Fitting an antibody to the helices of YqaH

A helical surface that mixes charged and greasy side chains poses an awkward chemical problem. A binder must cover the nonpolar parts without stripping water from polar groups that then find no partner. YqaH, a small protein from Bacillota, offers such a surface, with lysine and arginine lying near glutamate, serine and leucine.

The target sequence is: MNTNHFLKADVPIAKRKIESAEELSIMLSEALRDGDYEEAISLAGSIKVLTEDISRLANKGRLYETALKMQQQGINLTVVSRCIG

The starting antibody Fv is: VH: EVQLQESGPSLVKPSQTLSLTCSVTGDFDTSSSWSWIRKFPGNKLEYMGYIDYDGDTDYHPSLKSRISITRDTSKNQYYLQLNSVTTEDTATYYCASYRGKVWGAGTTVTVSS VL: DIVLTQSPATLSVTPGDSVSLSCRASQSITRFLHWYQQKSHESPRLLIKYAFMLVSGIPSRFSGSGSGTDFTLSINSVETEDFGMYFCQQGLSDILTFGGGTKLEIK

The predicted pose of the binder on its target:
């Protein structure tokens, strides 16, 4: 599992959410094979919620990484710090 | 088949550090993650935190300033330390697999003068 | 924190009855609800994942339903070994939380 783009404090939370999304994805595939499309829709919704959370955590870490590189190059970080929050 | 067993003191004085060990035996996945949960008098459960297969930890925010979860993978042992205990830390302490399928028997710890 | 409220606190039944246990979340947790059983002098046992996925080895008389904020654990024809505590647990938020439990006891 690639976790290099998360903040260190977020890594265990992100791993838990990714593993849950993987488990739900297996359940989704099984529901589709069984023709249970209402179940499949419900599972897709839950996967979407987890994926949005994971994406938010990843974007937070990538912005921080970019801000560190800009600081090392002497670039003003005032604008970037508002994005990292 | 996986077995978990908690060990440590049954009585700890206020302000001391509570130290517990979870011993893992049997046929288990080396990529497993392990958690600590406690049950208060009155049957309230609290998830305390866990340690994953890479050694990364996640703690309940209310405990974050005084909890430490560590491991010795060569012994398959996982450790809980809880600093500065009070009588409110009196509980039965469990270790469990991350997904909650396997639990230890639990160890009751009383914090009392 | 997401608060889980279980009701009733105690449910007294005769073996053979069918029962439902309620868990209500303070905000939507979609399907991220798990059910545990704890019998006297035993450790908790995971029954159901993700609201209604029955864990391997759990009897089919157990089932789960619900999504969002309202969840139900159902036991069809309670057996004597089913008496004990039942807890719900949410897995969505960064802080994992348990409900206060329902005690299933013999009438």
């Amino acid at each position: 599992m690639n976790t290099n783009h998360f903040l260190k404090a977020d890594v265990p939370i992100a791993k838990r959410k990714i593993e849950s999304a993987e488990e739900l994805s297996i359940m989704l595939s099984e529901a589709l094979r069984d023709g249970d499309y209402e179940e499949a829709i419900s599972l897709a919704g839950s996967i979407k919620v987890l994926t949005e959370d994971i994406s938010r955590l990843a974007n937070k870490g990538r912005l921080y990484e970019t801000a560190l590189k800009m600081q090392q190059q002497g670039i003003n970080l005032t604008v970037v710090s508002r994005c990292i929050g | 088949e996986v077995q978990l067993q908690e060990s440590g003191p049954s009585l700890v004085k206020p302000s001391q550090t509570l130290s517990l060990t979870c011993s893992v035996t049997g046929d288990f996945d080396t990529s497993s993650s392990w958690s600590w949960i406690r049950k208060f008098p009155g049957n309230k459960l609290e998830y305390m935190g866990y340690i994953d297969y890479d050694g990364d930890t996640d703690y309940h925010p209310s405990l974050k300033s005084r909890i430490s979860i560590t491991r010795d993978t060569s012994k398959n042992q996982y450790y809980l330390q809880l600093n500065s205990v009070t009588t409110e830390d009196t509980a039965t302490y469990y270790c469990a697999s991350y997904r909650g399928k396997v639990w230890g028997a639990g160890t009751t710890v009383t914090v009392s003068s | 924190d997401i608060v889980l409220t279980q009701s009733p606190a105690t449910l007294s039944v005769t073996p053979g009855d069918s029962v439902s246990l309620s868990c209500r979340a303070s905000q939507s947790i979609t399907r991220f609800l798990h059910w545990y059983q704890q019998k006297s002098h035993e450790s908790p046992r995971l029954l159901i994942k993700y609201a209604f996925m029955l864990v391997s080895g759990i009897p089919s008389r157990f089932s789960g339903s619900g999504s969002g904020t309202d969840f139900t654990l159902s036991i069809n024809s309670v057996e004597t070994e089913d008496f004990g505590m039942y807890f719900c647990q949410q897995g969505l938020s960064d802080i994992l939380t348990f409900g206060g439990g329902t005690k299933l006891e013999i009438k």

All structures and binding effects here are inferred by computation, and none has been observed at the bench. Numbering runs sequentially along each chain, without a standard antibody scheme. Binder residues carry VH or VL, and unlabelled residues belong to the target. Each mutant is built on and compared with the incumbent, the best design so far.

The first mutant is VH D54Y, in CDR-H2, where the aspartate forms a salt bridge with Lys15. Predicted affinity falls sharply. The complex cannot be modelled reliably, so any reason is tentative, but a bulky neutral ring is probably a poor substitute for a carboxylate beside lysine.

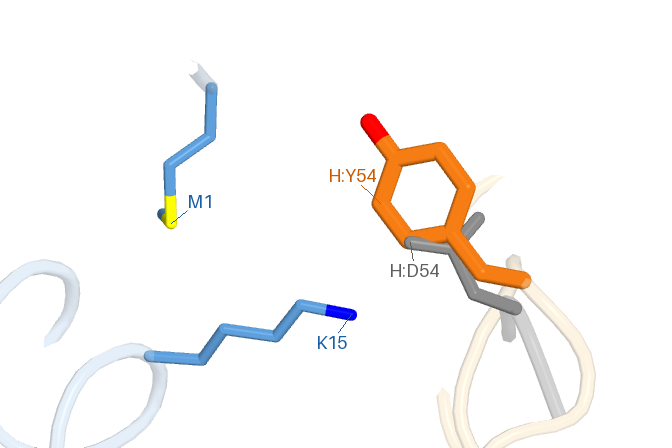
VH D54Y is shown near Met1 and Lys15, with the old side chain gray, the new one orange and target residues blue. Throughout, dashed lines are the polar contacts of just the one model drawn; a bond that most other predictions lack is treated as absent in the text.

In the same loop, VH Y50Q replaces a tyrosine that hydrogen bonds to the backbone of Pro12. Predicted binding is essentially unchanged. The glutamine only grazes Pro12, VH Tyr98 gains a hydrogen bond to Glu19, and VL Asp94 loses its salt bridge to Lys17. These shifts may offset one another.

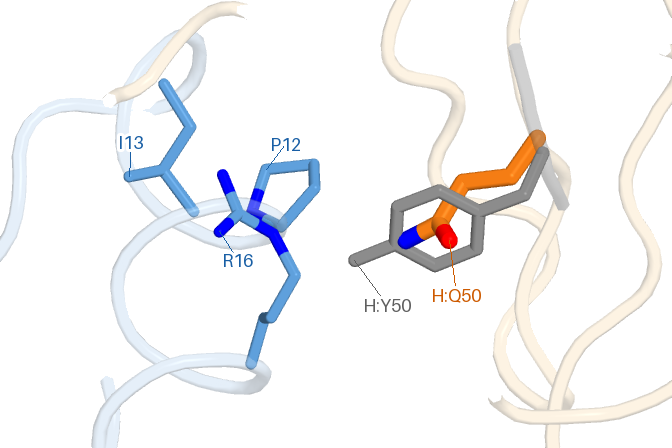
VH Y50Q is shown with Pro12, Ile13 and Arg16.

VH D54P returns to the aspartate paired with Lys15. This edit is expected to hurt. No dependable model of the complex emerges, though proline removes the charge and restricts the backbone, and either could unsettle the loop.

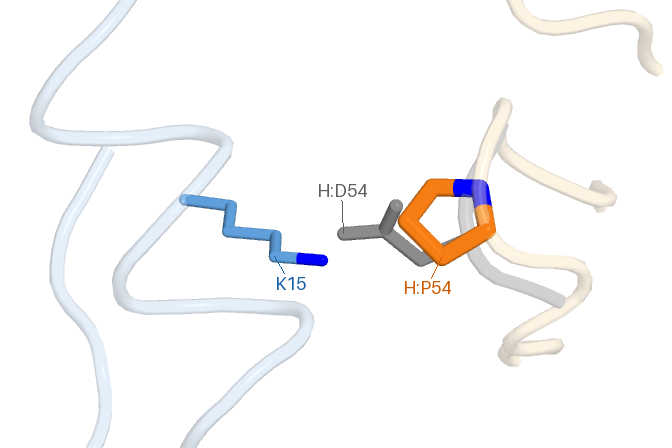
VH D54P is shown beside Lys15.

In CDR-L2, VL F52T changes a phenylalanine resting against Glu39. Predicted affinity rises, and this mutant becomes the incumbent. The threonine hydrogen bonds to Glu39, and VL Arg31 now lies against Ser46, although the bridge from VL Asp94 to Lys17 disappears. A hydroxyl probably suits the carboxylate better than a nonpolar ring does.

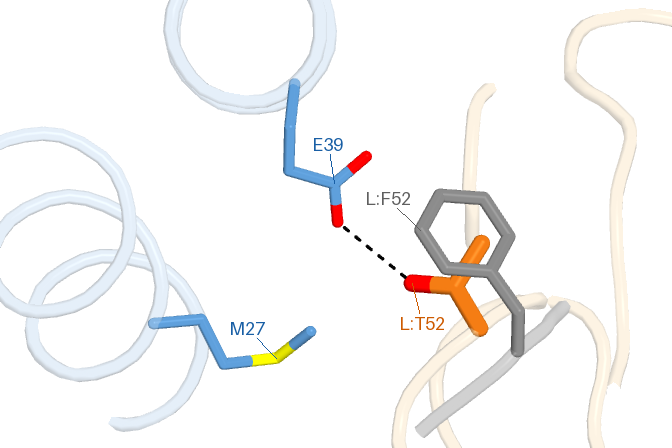
VL F52T is shown with Met27 and Glu39.

Nearby, VL Y50K replaces a tyrosine that hydrogen bonds to Ser20 and Glu23 while lying against both, as well as Leu24 and Met27. Predicted binding is weaker. The lysine forms a salt bridge with Glu23, but VL Lys49 loses its own bridge to that residue. Amid other rearrangements, the new charge apparently cannot repay the ring's lost packing and hydrogen bonds.

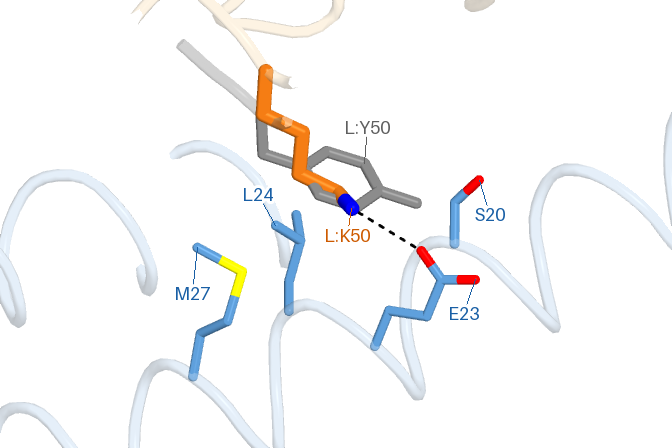
VL Y50K is shown with Ser20, Glu23, Leu24 and Met27.

VL Y50R puts arginine in place of that same tyrosine, which spans Ser20 to Met27. Here predicted affinity drops steeply. With no trustworthy pose, contacts cannot explain the size of the drop, but a second positive side chain has now fared poorly despite the nearby Glu23.

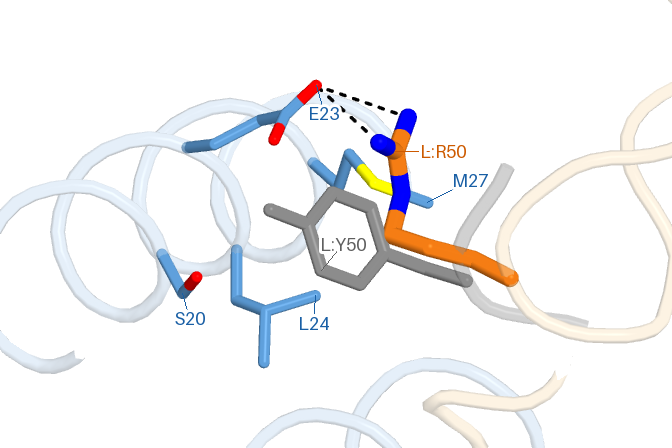
VL Y50R is shown among Ser20, Glu23, Leu24 and Met27.

VH D54E lengthens the acid facing Lys15 by one methylene. The edit is expected to make little difference. Glutamate keeps the salt bridge, which, taken with the tyrosine and proline mutants, suggests that charge matters more here than exact reach.

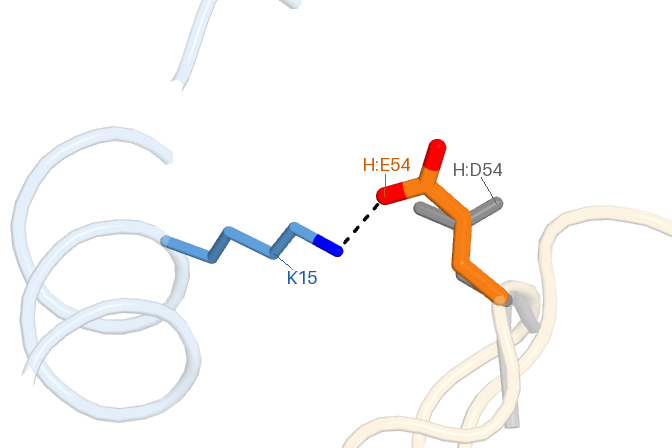
VH D54E is shown with Lys15.

In CDR-L3, VL G91E adds a side chain to a glycine whose backbone hydrogen bonds to Arg16. Predicted affinity holds steady. The backbone bond survives and the glutamate adds a hydrogen bond to Ser20, whose benefit may be spent on removing water from the carboxylate.

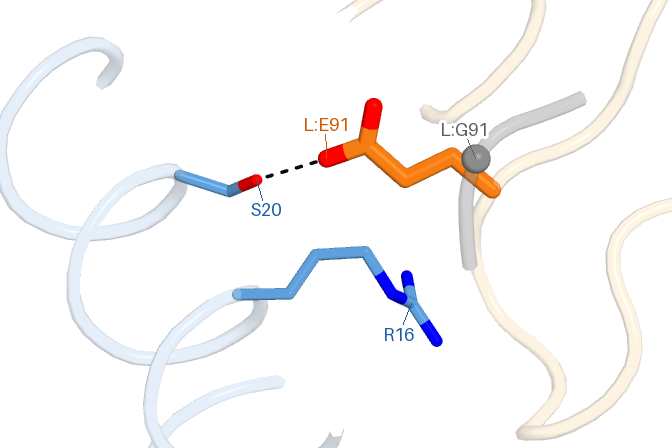
VL G91E is shown with Arg16 and Ser20.

VH D56Q neutralizes another CDR-H2 aspartate, which touches Pro12 and pairs with Lys15. Predicted binding stays about the same. The glutamine gives up those contacts and leans on Val11. This bridge seems dispensable, perhaps because VH Asp52 and VH Asp54 still serve the lysine.

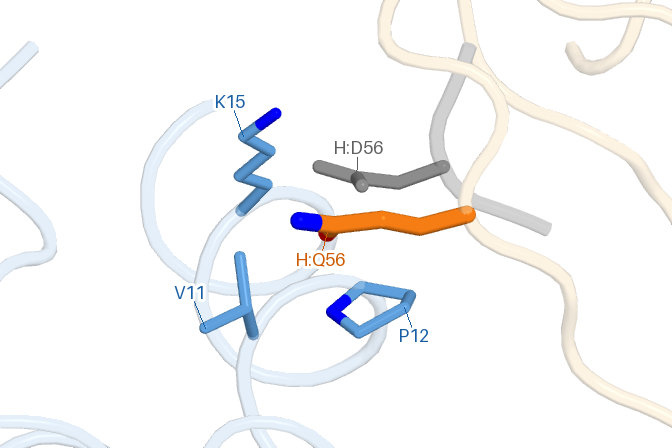
VH D56Q is shown with Val11, Pro12 and Lys15.

The next mutant combines VH D56E, VH R99S, VL G91R and VL L96K. In the incumbent, VH Asp56 meets Pro12 and Lys15, and VH Arg99 in CDR-H3 pairs with Glu19 and hydrogen bonds to Ser20. VL Gly91 and VL Leu96 both contact Arg16. Together the edits are expected to hurt. The antibody docks differently: VH Ser99 hydrogen bonds to Asp34, VL Arg91 pairs with Glu30, VL Lys96 brushes Glu30, and VH Glu56 finds no stable partner. New positive charges may repel Arg16, but no single edit can be blamed.

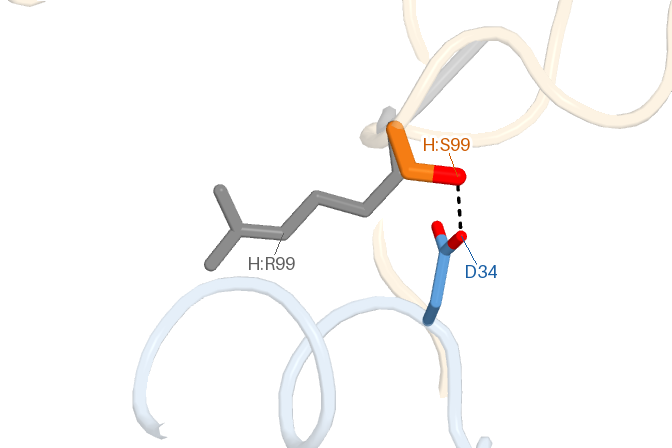
VH R99S is shown near Asp34, with the earlier binder overlaid on the mutant's pose.

VL Y50L offers a purely nonpolar replacement for the tyrosine that bonds to Ser20 and Glu23 and covers Leu24 and Met27. Predicted binding is much weaker. Leucine still touches Glu23, Leu24 and Met27 but cannot supply the hydrogen bonds, and VL Arg31 loses contact with Ser42 and Ser46. Packing alone appears insufficient.

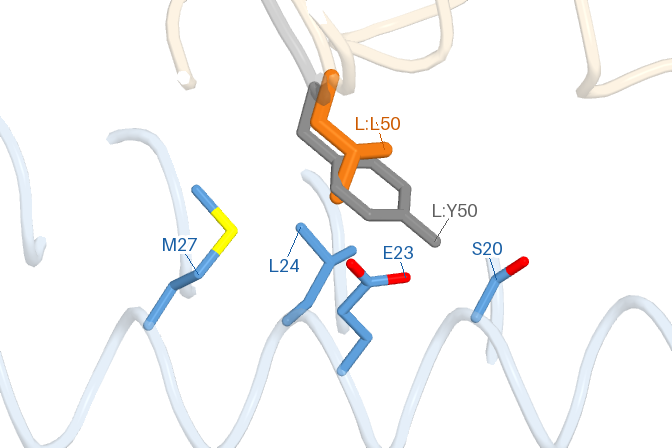
VL Y50L is shown against Ser20, Glu23, Leu24 and Met27.

VL Y50N substitutes a small amide for the same tyrosine and its mixed polar and nonpolar contacts. Predicted affinity falls. Asparagine touches Leu24 and Met27 without bonding to Ser20 or Glu23. The series suggests that this position needs both a broad ring and a hydroxyl held at the right distance.

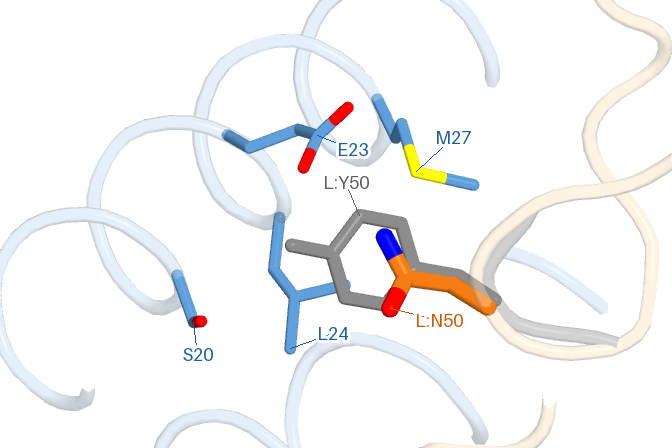
VL Y50N is shown with Ser20, Glu23, Leu24 and Met27.

Another mutant carries VH Y50S, VH D52E, VL Y50K and VL S93P. The original residues respectively contact Pro12, pair with Lys15, cover the patch from Ser20 to Met27, and make a backbone hydrogen bond to Arg16. The combination is expected to hurt badly. Its pose is too uncertain to interpret. VL Y50K is unfavorable alone and probably contributes, but the other edits' shares are unknown.

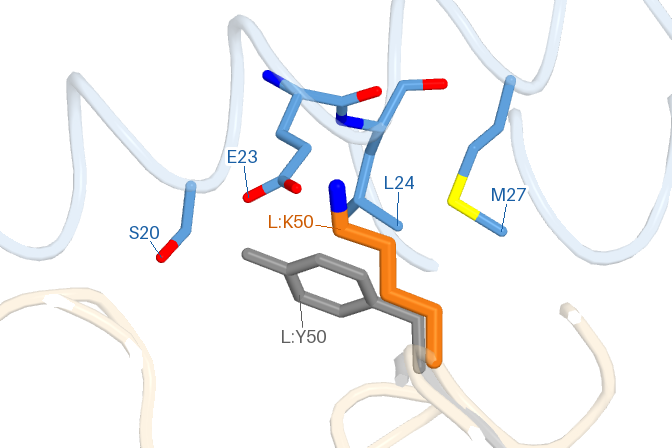
VL Y50K is shown with Ser20, Glu23, Leu24 and Met27, with the mutant overlaid on the earlier design's pose.

VH D58Y changes a CDR-H2 aspartate that sits against Pro12. Predicted binding is stronger, so this edit joins VL F52T in the incumbent. The tyrosine covers Pro12 and Ile13, nonpolar neighbors that plausibly prefer a ring to a charge. VH Tyr50 also gains a hydrogen bond to Arg16, while VH Tyr98 moves its bond from Arg16 to Glu19, so part of the benefit may be indirect.

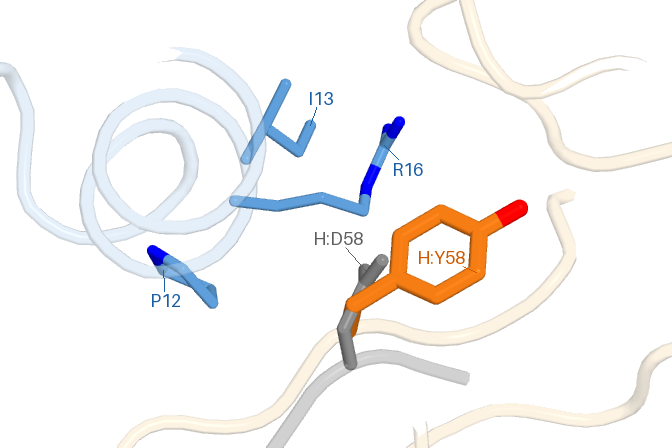
VH D58Y is shown with Pro12, Ile13 and Arg16.

VL L92F enlarges a CDR-L3 residue whose backbone hydrogen bonds to Lys17. There is no appreciable change in predicted affinity, and the edit is not kept. The bond persists and the ring reaches Val49, but VL Thr30 loses its hydrogen bond to Ser46, possibly cancelling the gain.

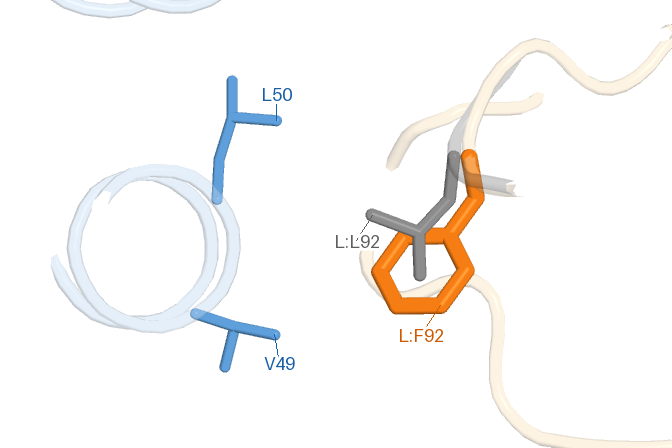
VL L92F is shown with Val49 and Leu50.

VL T30E, VL F32V, VL L92F and VL L96I arrive together. In CDR-L1, VL Thr30 bonds to Ser46 and touches Val49, while VL Phe32 lies on Leu24 and Leu50. VL Leu92 bonds to Lys17 through its backbone, and VL Leu96 rests on Arg16. Predicted affinity rises substantially, and all four edits are kept. VL Glu30 and VL Ile96 preserve their predecessors' contacts. VL Val32 only skims Ser20, while VL Phe92 keeps its backbone bond and takes over Leu50. VL Arg31 reaches Leu24, and VH Tyr50 and VH Asp56 leave Pro12. Shrinking one side chain may make room for the other's ring, which would fit the neutral result of VL L92F alone, but the credit belongs to the set.

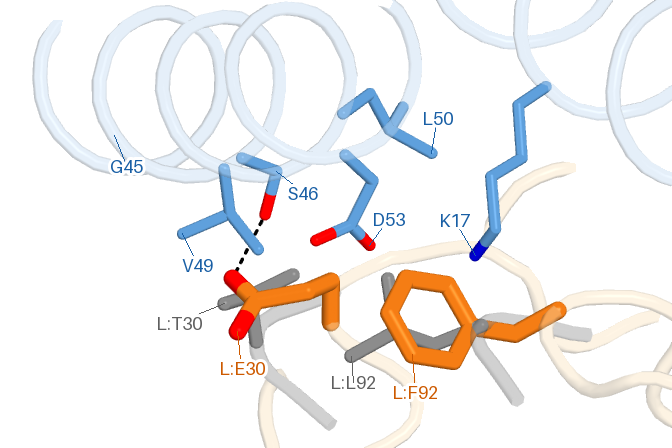
VL L92F and VL T30E are shown with Lys17, Gly45, Ser46, Val49, Leu50 and Asp53.

This last mutant is the overall best, with far stronger predicted binding than the start and a confidently modelled interface. It carries VH D58Y and VL T30E, F32V, F52T, L92F and L96I.

Its sequence is: VH: EVQLQESGPSLVKPSQTLSLTCSVTGDFDTSSSWSWIRKFPGNKLEYMGYIDYDGDTYYHPSLKSRISITRDTSKNQYYLQLNSVTTEDTATYYCASYRGKVWGAGTTVTVSS VL: DIVLTQSPATLSVTPGDSVSLSCRASQSIERVLHWYQQKSHESPRLLIKYATMLVSGIPSRFSGSGSGTDFTLSINSVETEDFGMYFCQQGFSDIITFGGGTKLEIK

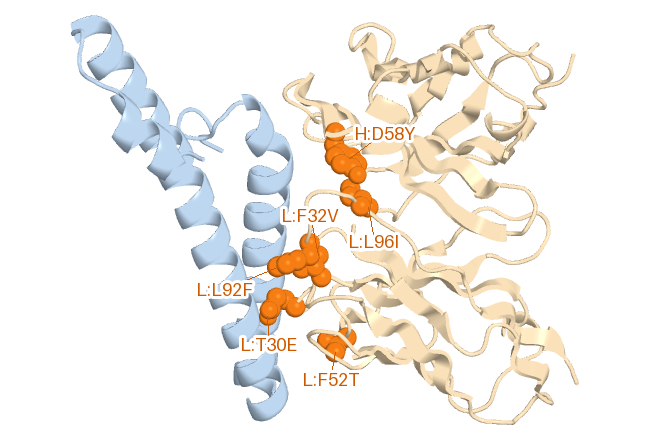
The final complex is shown with the target pale blue, the binder pale orange and side chains that differ from the start as orange spheres.

For this target, the predictions favor tyrosine at VL 50, covering Leu24 and Met27 while bonding to Ser20, and an acid at VH 54, within the cluster facing Lys15. They favor a small hydroxyl side chain at VL 52 beside Glu39. Tyrosine is also preferred to aspartate at VH 58, although it is not a clear contact in the final model. Phenylalanine at VL 92 is favored only alongside the accompanying VL edits, including valine at VL 32. The final interface also draws on VL Arg31, which pairs with Glu39, and on CDR-L3 backbone bonds to Arg16 and Lys17. The predictions argue against lysine, arginine, leucine or asparagine at VL 50, against tyrosine or proline at VH 54 and, more tentatively, against adding positive charge near Arg16.